User: The target is a metal-sensitive transcriptional repressor from the Terrabacteria group. What site does my minibinder occupy?

Target sequence: MNEHHHHAHENTKLIINRLSRAIGHLESVKKMVEDGRECSEILIQIAAVKSAVNNIGKLILQDHISHCIVNAVETGDKKVLDDLNRAIDQFIK

Starting binder: NAIESMSASTRRRIARATVAAMISAVKAVVARSEAAEEEPTEESEAEDEEDFRRLLHFQRRSLRLLRRLLDAQ

Backbone model:
């Protein structure tokens, strides 16, 4: 992307960067298990990865709502509302 | 019920306000979550998880309201 067009993808870049960090962190945790590190150490790191992934979900939800909901309501697109509701249900569970 | 008795312009006005509230609520939760991430404590992480659960419940209620408003059109 050249620098004049990056604003349209700001949330996408942030989400990808946070995903990349979470993936690297989880790979490190996998190595801790392989190396036989203590369970308490591993659980602390798993909790940190879980928190990071949850925060990524919040960003994705914000991005999705901000980009989809205005148009769906303006055009009366009930399917988009139903799909959003299903996504929220899956994320809660 | 009250939705069916509303004018079309009133239903549209409520729908727009609901969308604005949904967007504002997500932004507020994300901002608080980012602050908690910078200075994590057990208390701030617990508050952050509860904040997110409340947000999801609010978004679900708001989507149901929006669906009913569209159904009434």
């Amino acid at each position: 992307m050249n620098e004049h067009h990056h604003h349209a993808h700001e949330n996408t870049k942030l989400i990808i960067n946070r995903l990349s960090r979470a993936i690297g962190h989880l790979e490190s945790v996998k190595k801790m298990v392989e190396d036989g590190r203590e369970c308490s150490e591993i659980l602390i790191q798993i909790a940190a990865v879980k928190s990071a992934v949850n925060n990524i979900g919040k960003l994705i939800l914000q991005d999705h709502i901000s980009h989809c909901i205005v148009n769906a309501v303006e055009t009366g697109d009930k399917k988009v509302l139903d799909d959003l509701n299903r996504a929220i249900d899956q994320f809660i569970k | 019920n009250a939705i069916e008795s509303m004018s079309a312009s009133t239903r549209r006005r409520i729908a727009r306000a609901t969308v604005a509230a949904m967007i504002s609520a997500v932004k507020a939760v994300v901002a608080r979550s980012e602050a908690a991430e910078e200075e994590p404590t057990e208390e701030s992480e617990a508050e952050d998880e509860e904040d997110f659960r409340r947000l999801l419940h609010f978004q679900r209620r708001s989507l149901r309201l929006l669906r009913r408003l569209l159904d009434a059109q």

Expert: The binder's two helices lie against a mostly helical surface, with hydrophobic target residues such as Ile65, Val73 and Phe91 alongside charged ones such as Lys58, Lys78 and Asp82. All structures here are predicted, and every binding outcome is computed from them rather than measured.

User: What does Glu45Phe do in the binder?

Expert: Glu45, in helix 2, has no steady contact with the target. Predicted binding is stronger with phenylalanine, so this variant becomes the incumbent, the design on which further substitutions are made. The ring rests against target Ala47, Ala48 and Ser51, whose small side chains probably leave room for it to bury surface.

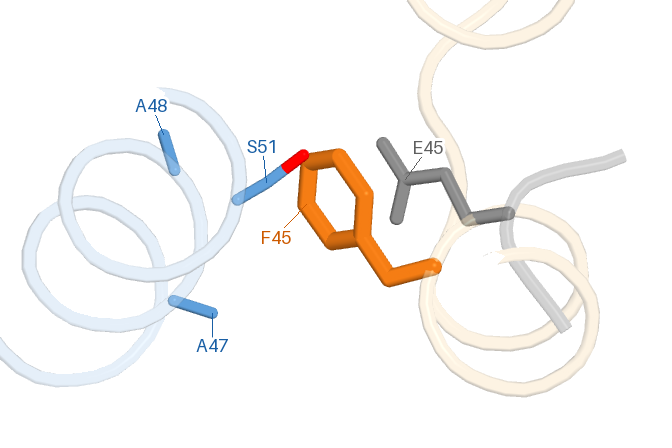
Glu45Phe beside target Ala47, Ala48 and Ser51, with the old side chain gray, the new one orange and target residues blue. The close-ups each come from a single predicted structure, whose polar contacts are dashed; only those that persist from model to model count as bonds in the text.

User: What about Phe52Asp with Asp71Gln?

Expert: In helix 2, Phe52 lies against target Asn54, Lys58 and Phe91, while Asp71 forms a salt bridge with target Lys78. The calculation strongly disfavors the pair, and the incumbent stays. No reliable bound arrangement emerges. Losing aromatic packing or the salt bridge could be responsible, but their effects cannot be separated.

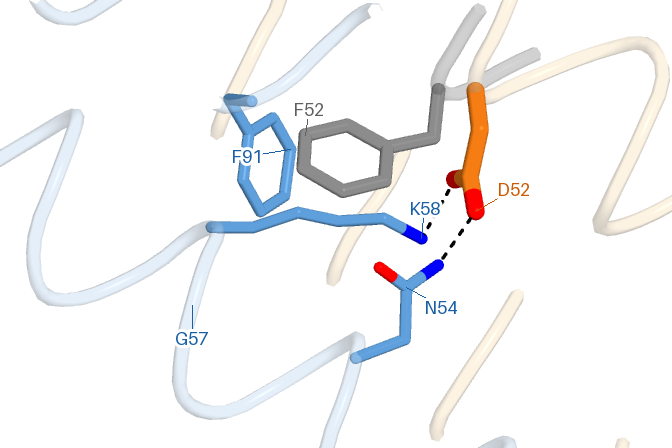
Phe52Asp with target Asn54, Gly57, Lys58 and Phe91.

User: And Val30Ala?

Expert: Val30, in helix 1, nestles against target Lys58 and Leu59. This variant is expected to be a weaker binder and is dropped. Alanine only grazes target Gln62, suggesting that it is too short to fill the space valine occupies.

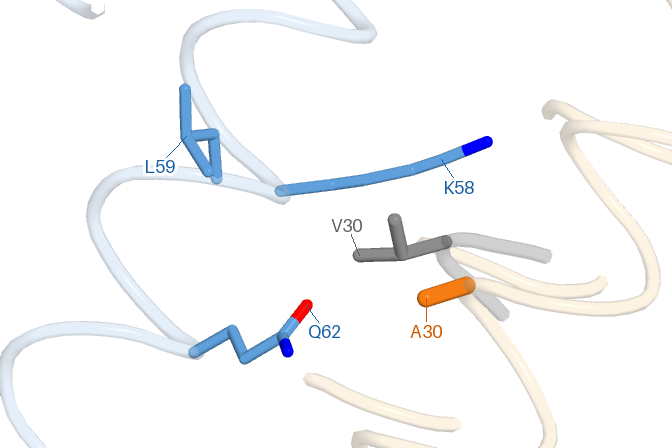
Val30Ala with target Lys58, Leu59 and Gln62.

User: How do Leu66Phe and Arg67Asn fare together?

Expert: Late in helix 2, Leu66 touches target Val73. Arg67 forms a salt bridge with target Asp82 and lies against target Lys78 despite their like charges. Predicted binding is far weaker, so neither substitution is kept. The binder cannot be placed with confidence; the ring may fit poorly, the salt bridge may be missed, or both.

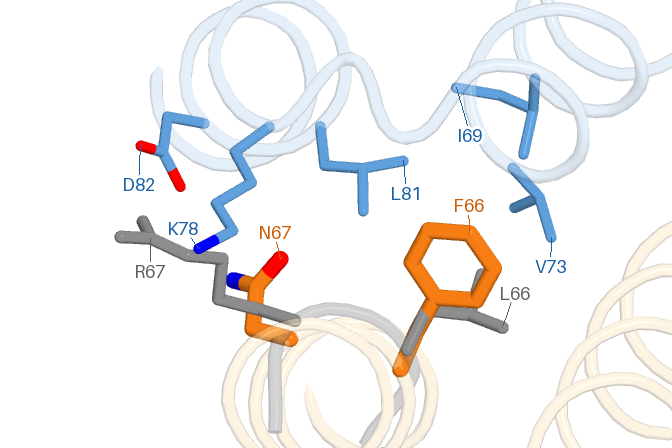
Leu66Phe and Arg67Asn overlaid on the earlier design's pose, with target Ile69, Val73, Lys78, Leu81 and Asp82.

User: What happens with Val26Thr and Val29Ser?

Expert: Both sit in helix 1, Val26 against target Leu61 and Gln62, and Val29 against target Lys58. The pair is computed to be favorable and joins Phe45 in the incumbent. Thr26 keeps the same neighbors, while Ser29 adds side-chain and backbone hydrogen bonding to Lys58. Elsewhere, binder Asp51 gains a salt bridge to that lysine, and binder Glu37 shifts from target Asn55 to Ala52. Better polar partnering of Lys58 is a plausible reason, though neither substitution is tested alone.

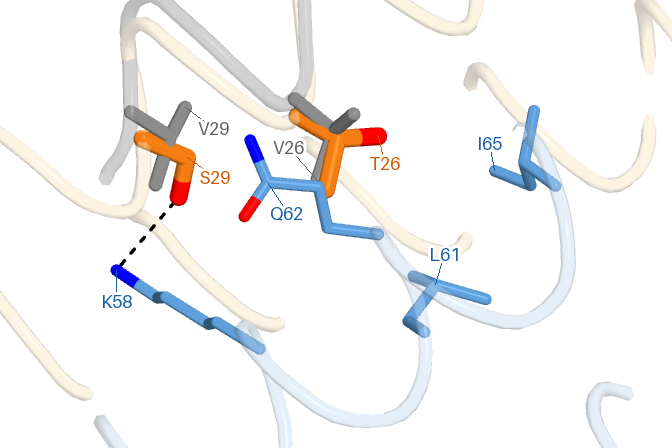
Val26Thr and Val29Ser with target Lys58, Leu61, Gln62 and Ile65.

User: What does Ser33Gly do?

Expert: Ser33, in helix 1, touches target Asn55 and hydrogen-bonds to target Lys58. Removing its side chain is predicted to be harmless but brings no gain, so serine stays. Glycine scarcely reaches either residue, while binder Glu37 regains its hydrogen bond to Asn55, perhaps offsetting the loss.

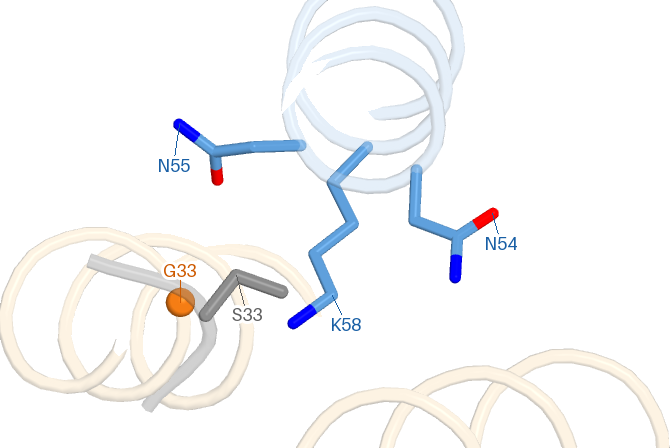
Ser33Gly with target Asn54, Asn55 and Lys58.

User: And Glu34Gln with Asp48Ser?

Expert: Glu34, in helix 1, forms a salt bridge with target Arg18. Asp48, in helix 2, forms one with target Lys58 and hydrogen-bonds to target Asn54. Predicted binding is about the same, and the incumbent stands. Gln34 has no steady partner, but binder Ser48, Ser33 and Glu37 gain hydrogen bonds to target Asn55, which may compensate for the lost charge pairs.

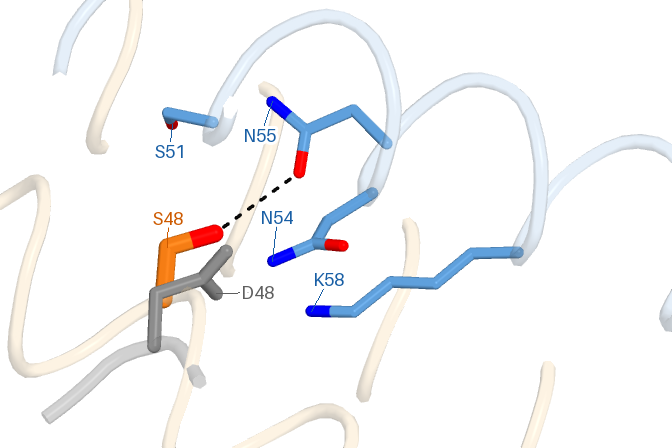
Asp48Ser with target Ser51, Asn54, Asn55 and Lys58.

User: What about Glu39Asn?

Expert: Glu39 sits in the loop between the binder's helices, without a lasting target contact. The calculation is indifferent to the substitution, which is not kept. Asparagine finds no partner either, probably because this position is too far from the target.

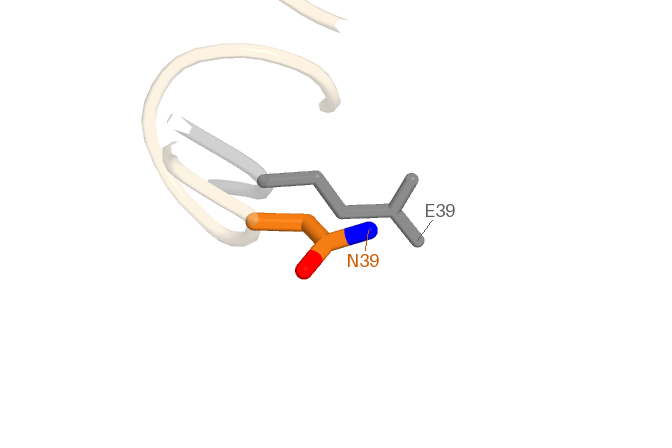
Glu39Asn, with no target residue close enough to draw.

User: How about Glu34Arg with Glu37Ala?

Expert: Glu34 pairs with target Arg18, and Glu37, near the end of helix 1, touches target Ala52 and hydrogen-bonds to its backbone. The variant is computed to be neutral, leaving the incumbent in place. Neither new residue holds a target contact, suggesting that these glutamates contribute little overall, as is common for exposed polar interactions.

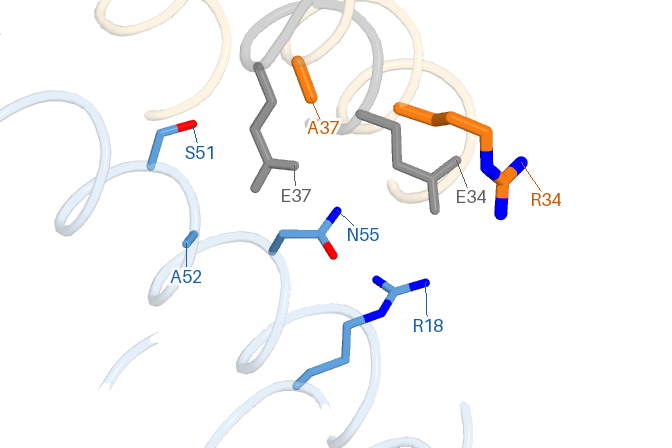
Glu37Ala and Glu34Arg with target Arg18, Ser51, Ala52 and Asn55.

User: And Glu34Asp with Glu37Arg?

Expert: The glutamates again start at target Arg18 and Ala52. Predicted binding is essentially unchanged, so both remain. Asp34 keeps the salt bridge and hydrogen-bonds to target Asn55. Arg37 lies against Ala52 and Asn55 but brings positive charge near Arg18, so gains and costs may cancel.

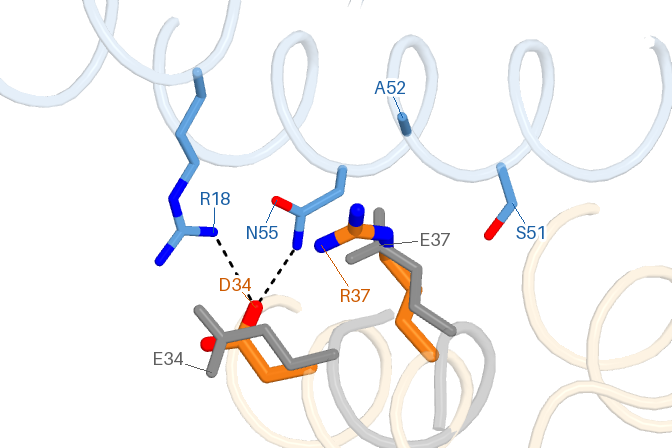
Glu37Arg and Glu34Asp with target Arg18, Ser51, Ala52 and Asn55.

User: What does Glu37Asp do alone?

Expert: Glu37 reaches target Ala52 and its backbone. The variant is expected to bind about equally well and is set aside. The shorter aspartate just brushes target Asn55, while binder Asp48 gains a hydrogen bond to target Ser51. Position 37 appears tolerant of both size and charge.

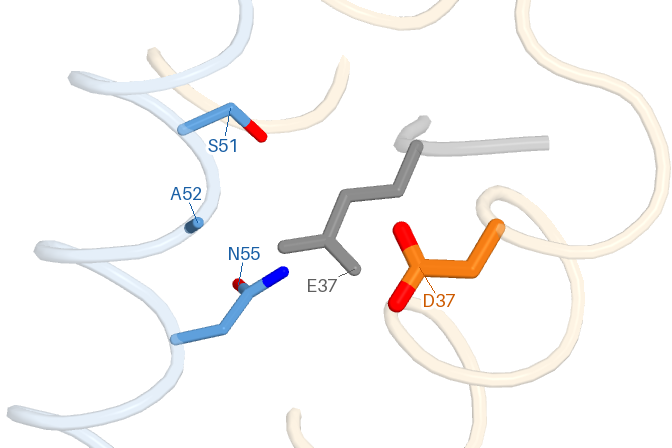
Glu37Asp with target Ser51, Ala52 and Asn55.

User: What happens with Met22Ala and His57Tyr?

Expert: Met22, in helix 1, rests on target Ile65, and His57, in helix 2, on target Ile92. Together the substitutions are predicted to be very harmful and are discarded. Ala22 hardly reaches Ile65, Tyr57 still touches Ile92, and binder Leu63 loses contact with target Leu81. Lost methionine packing is a plausible cause, but the larger tyrosine could also contribute.

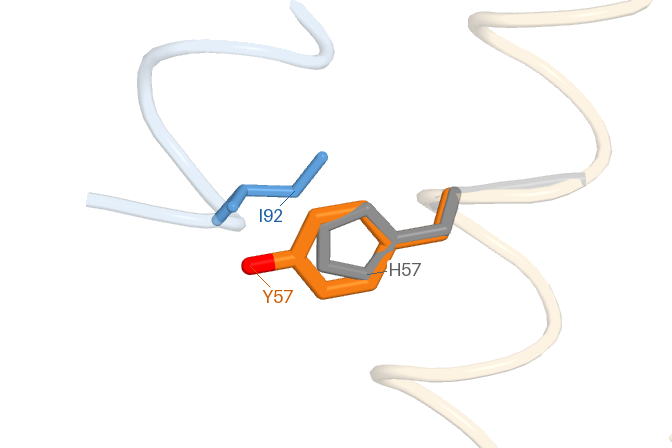
His57Tyr with target Ile92.

User: And Arg53Asn with Leu63Arg?

Expert: In helix 2, Arg53 hydrogen-bonds to the backbone of target Ile92, and Leu63 sits among target Leu81, Leu84 and Asn85. This variant is expected to be a far weaker binder, and the incumbent holds. The prediction gives no dependable placement. A charge among leucines would probably be costly, although the loss of Arg53 may matter too.

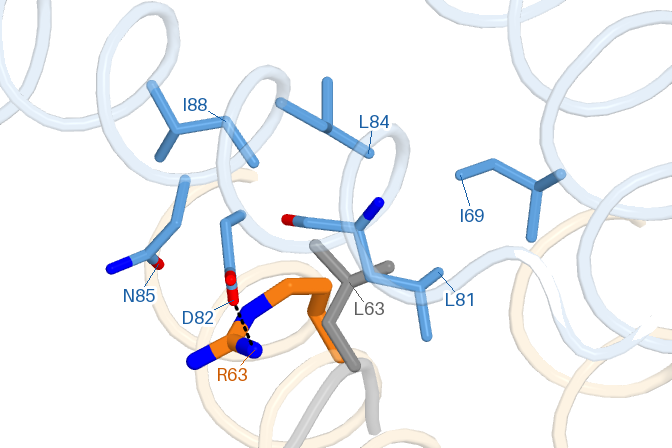
Leu63Arg with target Ile69, Leu81, Asp82, Leu84, Asn85 and Ile88.

User: What about Ser33Gly combined with Asp48Asn?

Expert: Ser33 contacts target Asn55 and Lys58, while Asp48 bonds to target Asn54 and Lys58. The calculation favors this pair, and both enter the incumbent. Gly33 makes a backbone hydrogen bond to Asn55, and Asn48 hydrogen-bonds to target Ser51, Asn55 and Lys58. An amide both donates and accepts hydrogen bonds, which may suit this polar patch. Since Ser33Gly alone is neutral, the gain seems to require Asn48, though it may also depend on the room glycine leaves.

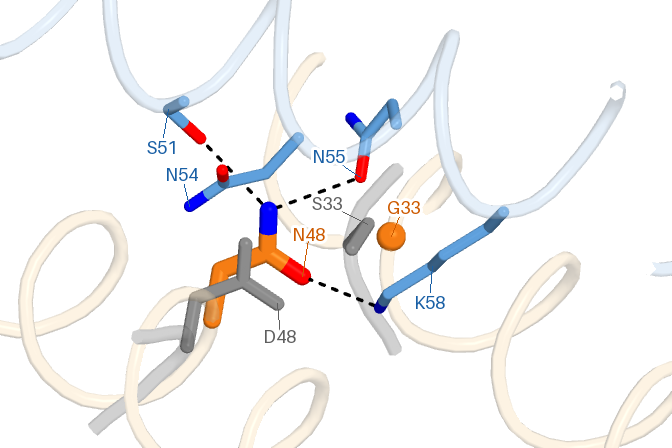
Asp48Asn and Ser33Gly with target Ser51, Asn54, Asn55 and Lys58.

User: What does Ala15Leu do?

Expert: Ala15, in helix 1, only skims target Val73. Predicted binding stays level, and alanine is retained. Leucine does settle against Val73, but binder Val19 loses contact with target Val70, so the variant may simply trade one hydrophobic contact for another.

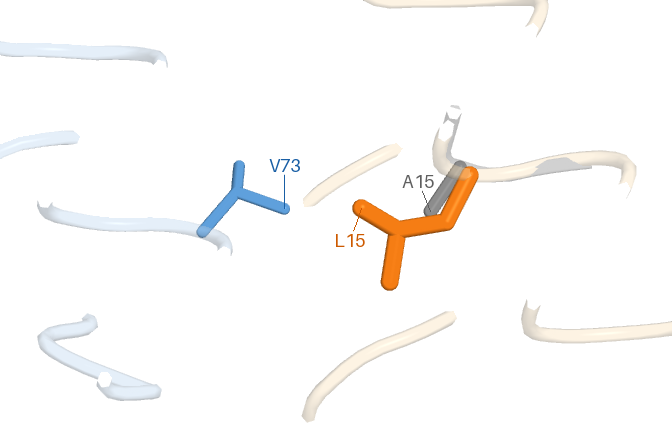
Ala15Leu with target Val73.

User: And Ala15Leu together with Ala35Glu?

Expert: Ala15 lightly touches target Val73, while Ala35, farther along helix 1, has no steady partner. The pair is computed to be neutral and is not carried forward. Leu15 again meets Val73, and Glu35 engages nothing. Binder Val19 keeps its packing this time, so the contacts do not explain the lack of gain.

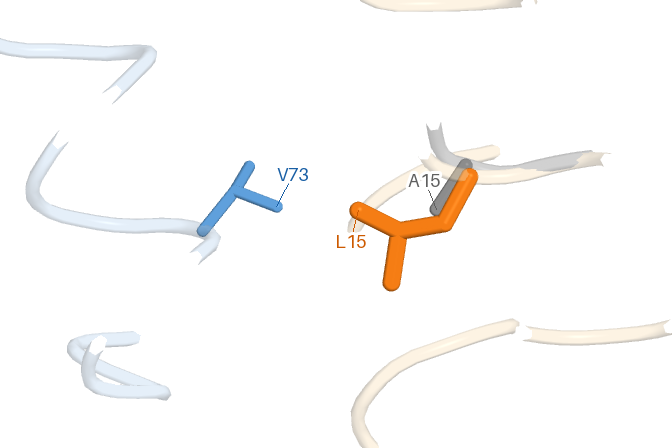
Ala15Leu beside target Val73.

User: How do Leu63Gln and Arg67Met fare?

Expert: In helix 2, Leu63 contacts target Leu81, Leu84 and Asn85, while Arg67 touches target Lys78 and pairs with target Asp82. The variant is computed to be highly unfavorable and is rejected. Gln63 loses Leu81, as does binder Leu70. Met67 touches Lys78 and Leu81 but cannot form the salt bridge. Poorer hydrophobic packing and the missing charge pair may both contribute.

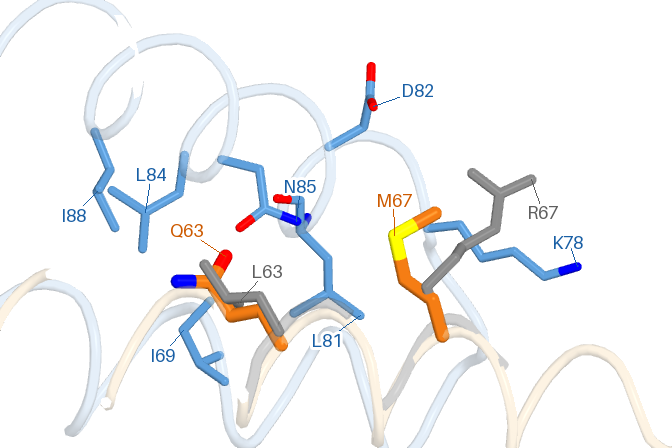
Leu63Gln and Arg67Met with target Ile69, Lys78, Leu81, Asp82, Leu84, Asn85 and Ile88.

User: Which design is best overall, and what does this target want?

Expert: The best carries Val26Thr, Val29Ser, Ser33Gly, Glu45Phe and Asp48Asn. Its predicted binding is far stronger than the starting design's, and its interface is modelled with confidence.

Final binder: NAIESMSASTRRRIARATVAAMISATKASVARGEAAEEEPTEESFAENEEDFRRLLHFQRRSLRLLRRLLDAQ

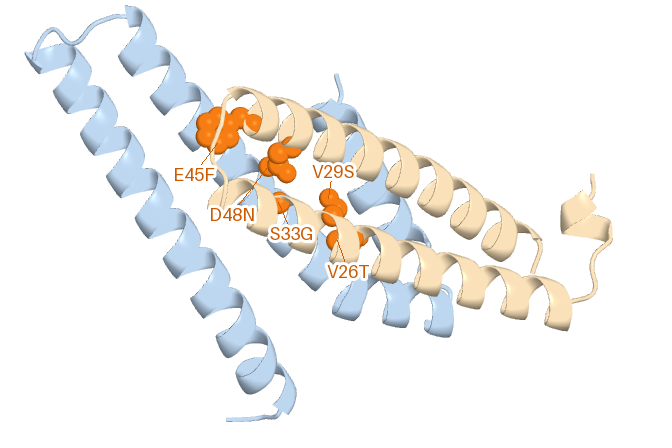
The whole final complex, with the target pale blue, the binder pale orange and side chains that differ from the start as orange spheres.

The predictions favor phenylalanine at binder position 45, over target Ala47, Ala48 and Ser51, and valine rather than alanine at position 30. Along the target stretch from Ser51 to Gln62, especially around Asn55 and Lys58, they favor compact, uncharged hydrogen-bonding partners, supported as pairs: binder Thr26 with Ser29, and Asn48 with Gly33.

They also favor keeping the binder's hydrophobic Met22, Phe52, Leu63 and Leu66, along with Arg67 opposite target Asp82. Shrinking Met22, enlarging Leu66, making position 52 or 63 polar, or removing the charge at 67 looks best avoided. That evidence comes from paired substitutions, so binder Arg53, His57 and Asp71 may matter as well. Binder positions 15, 34, 35, 37 and 39 accept the substitutions tried, with no predicted gain in binding.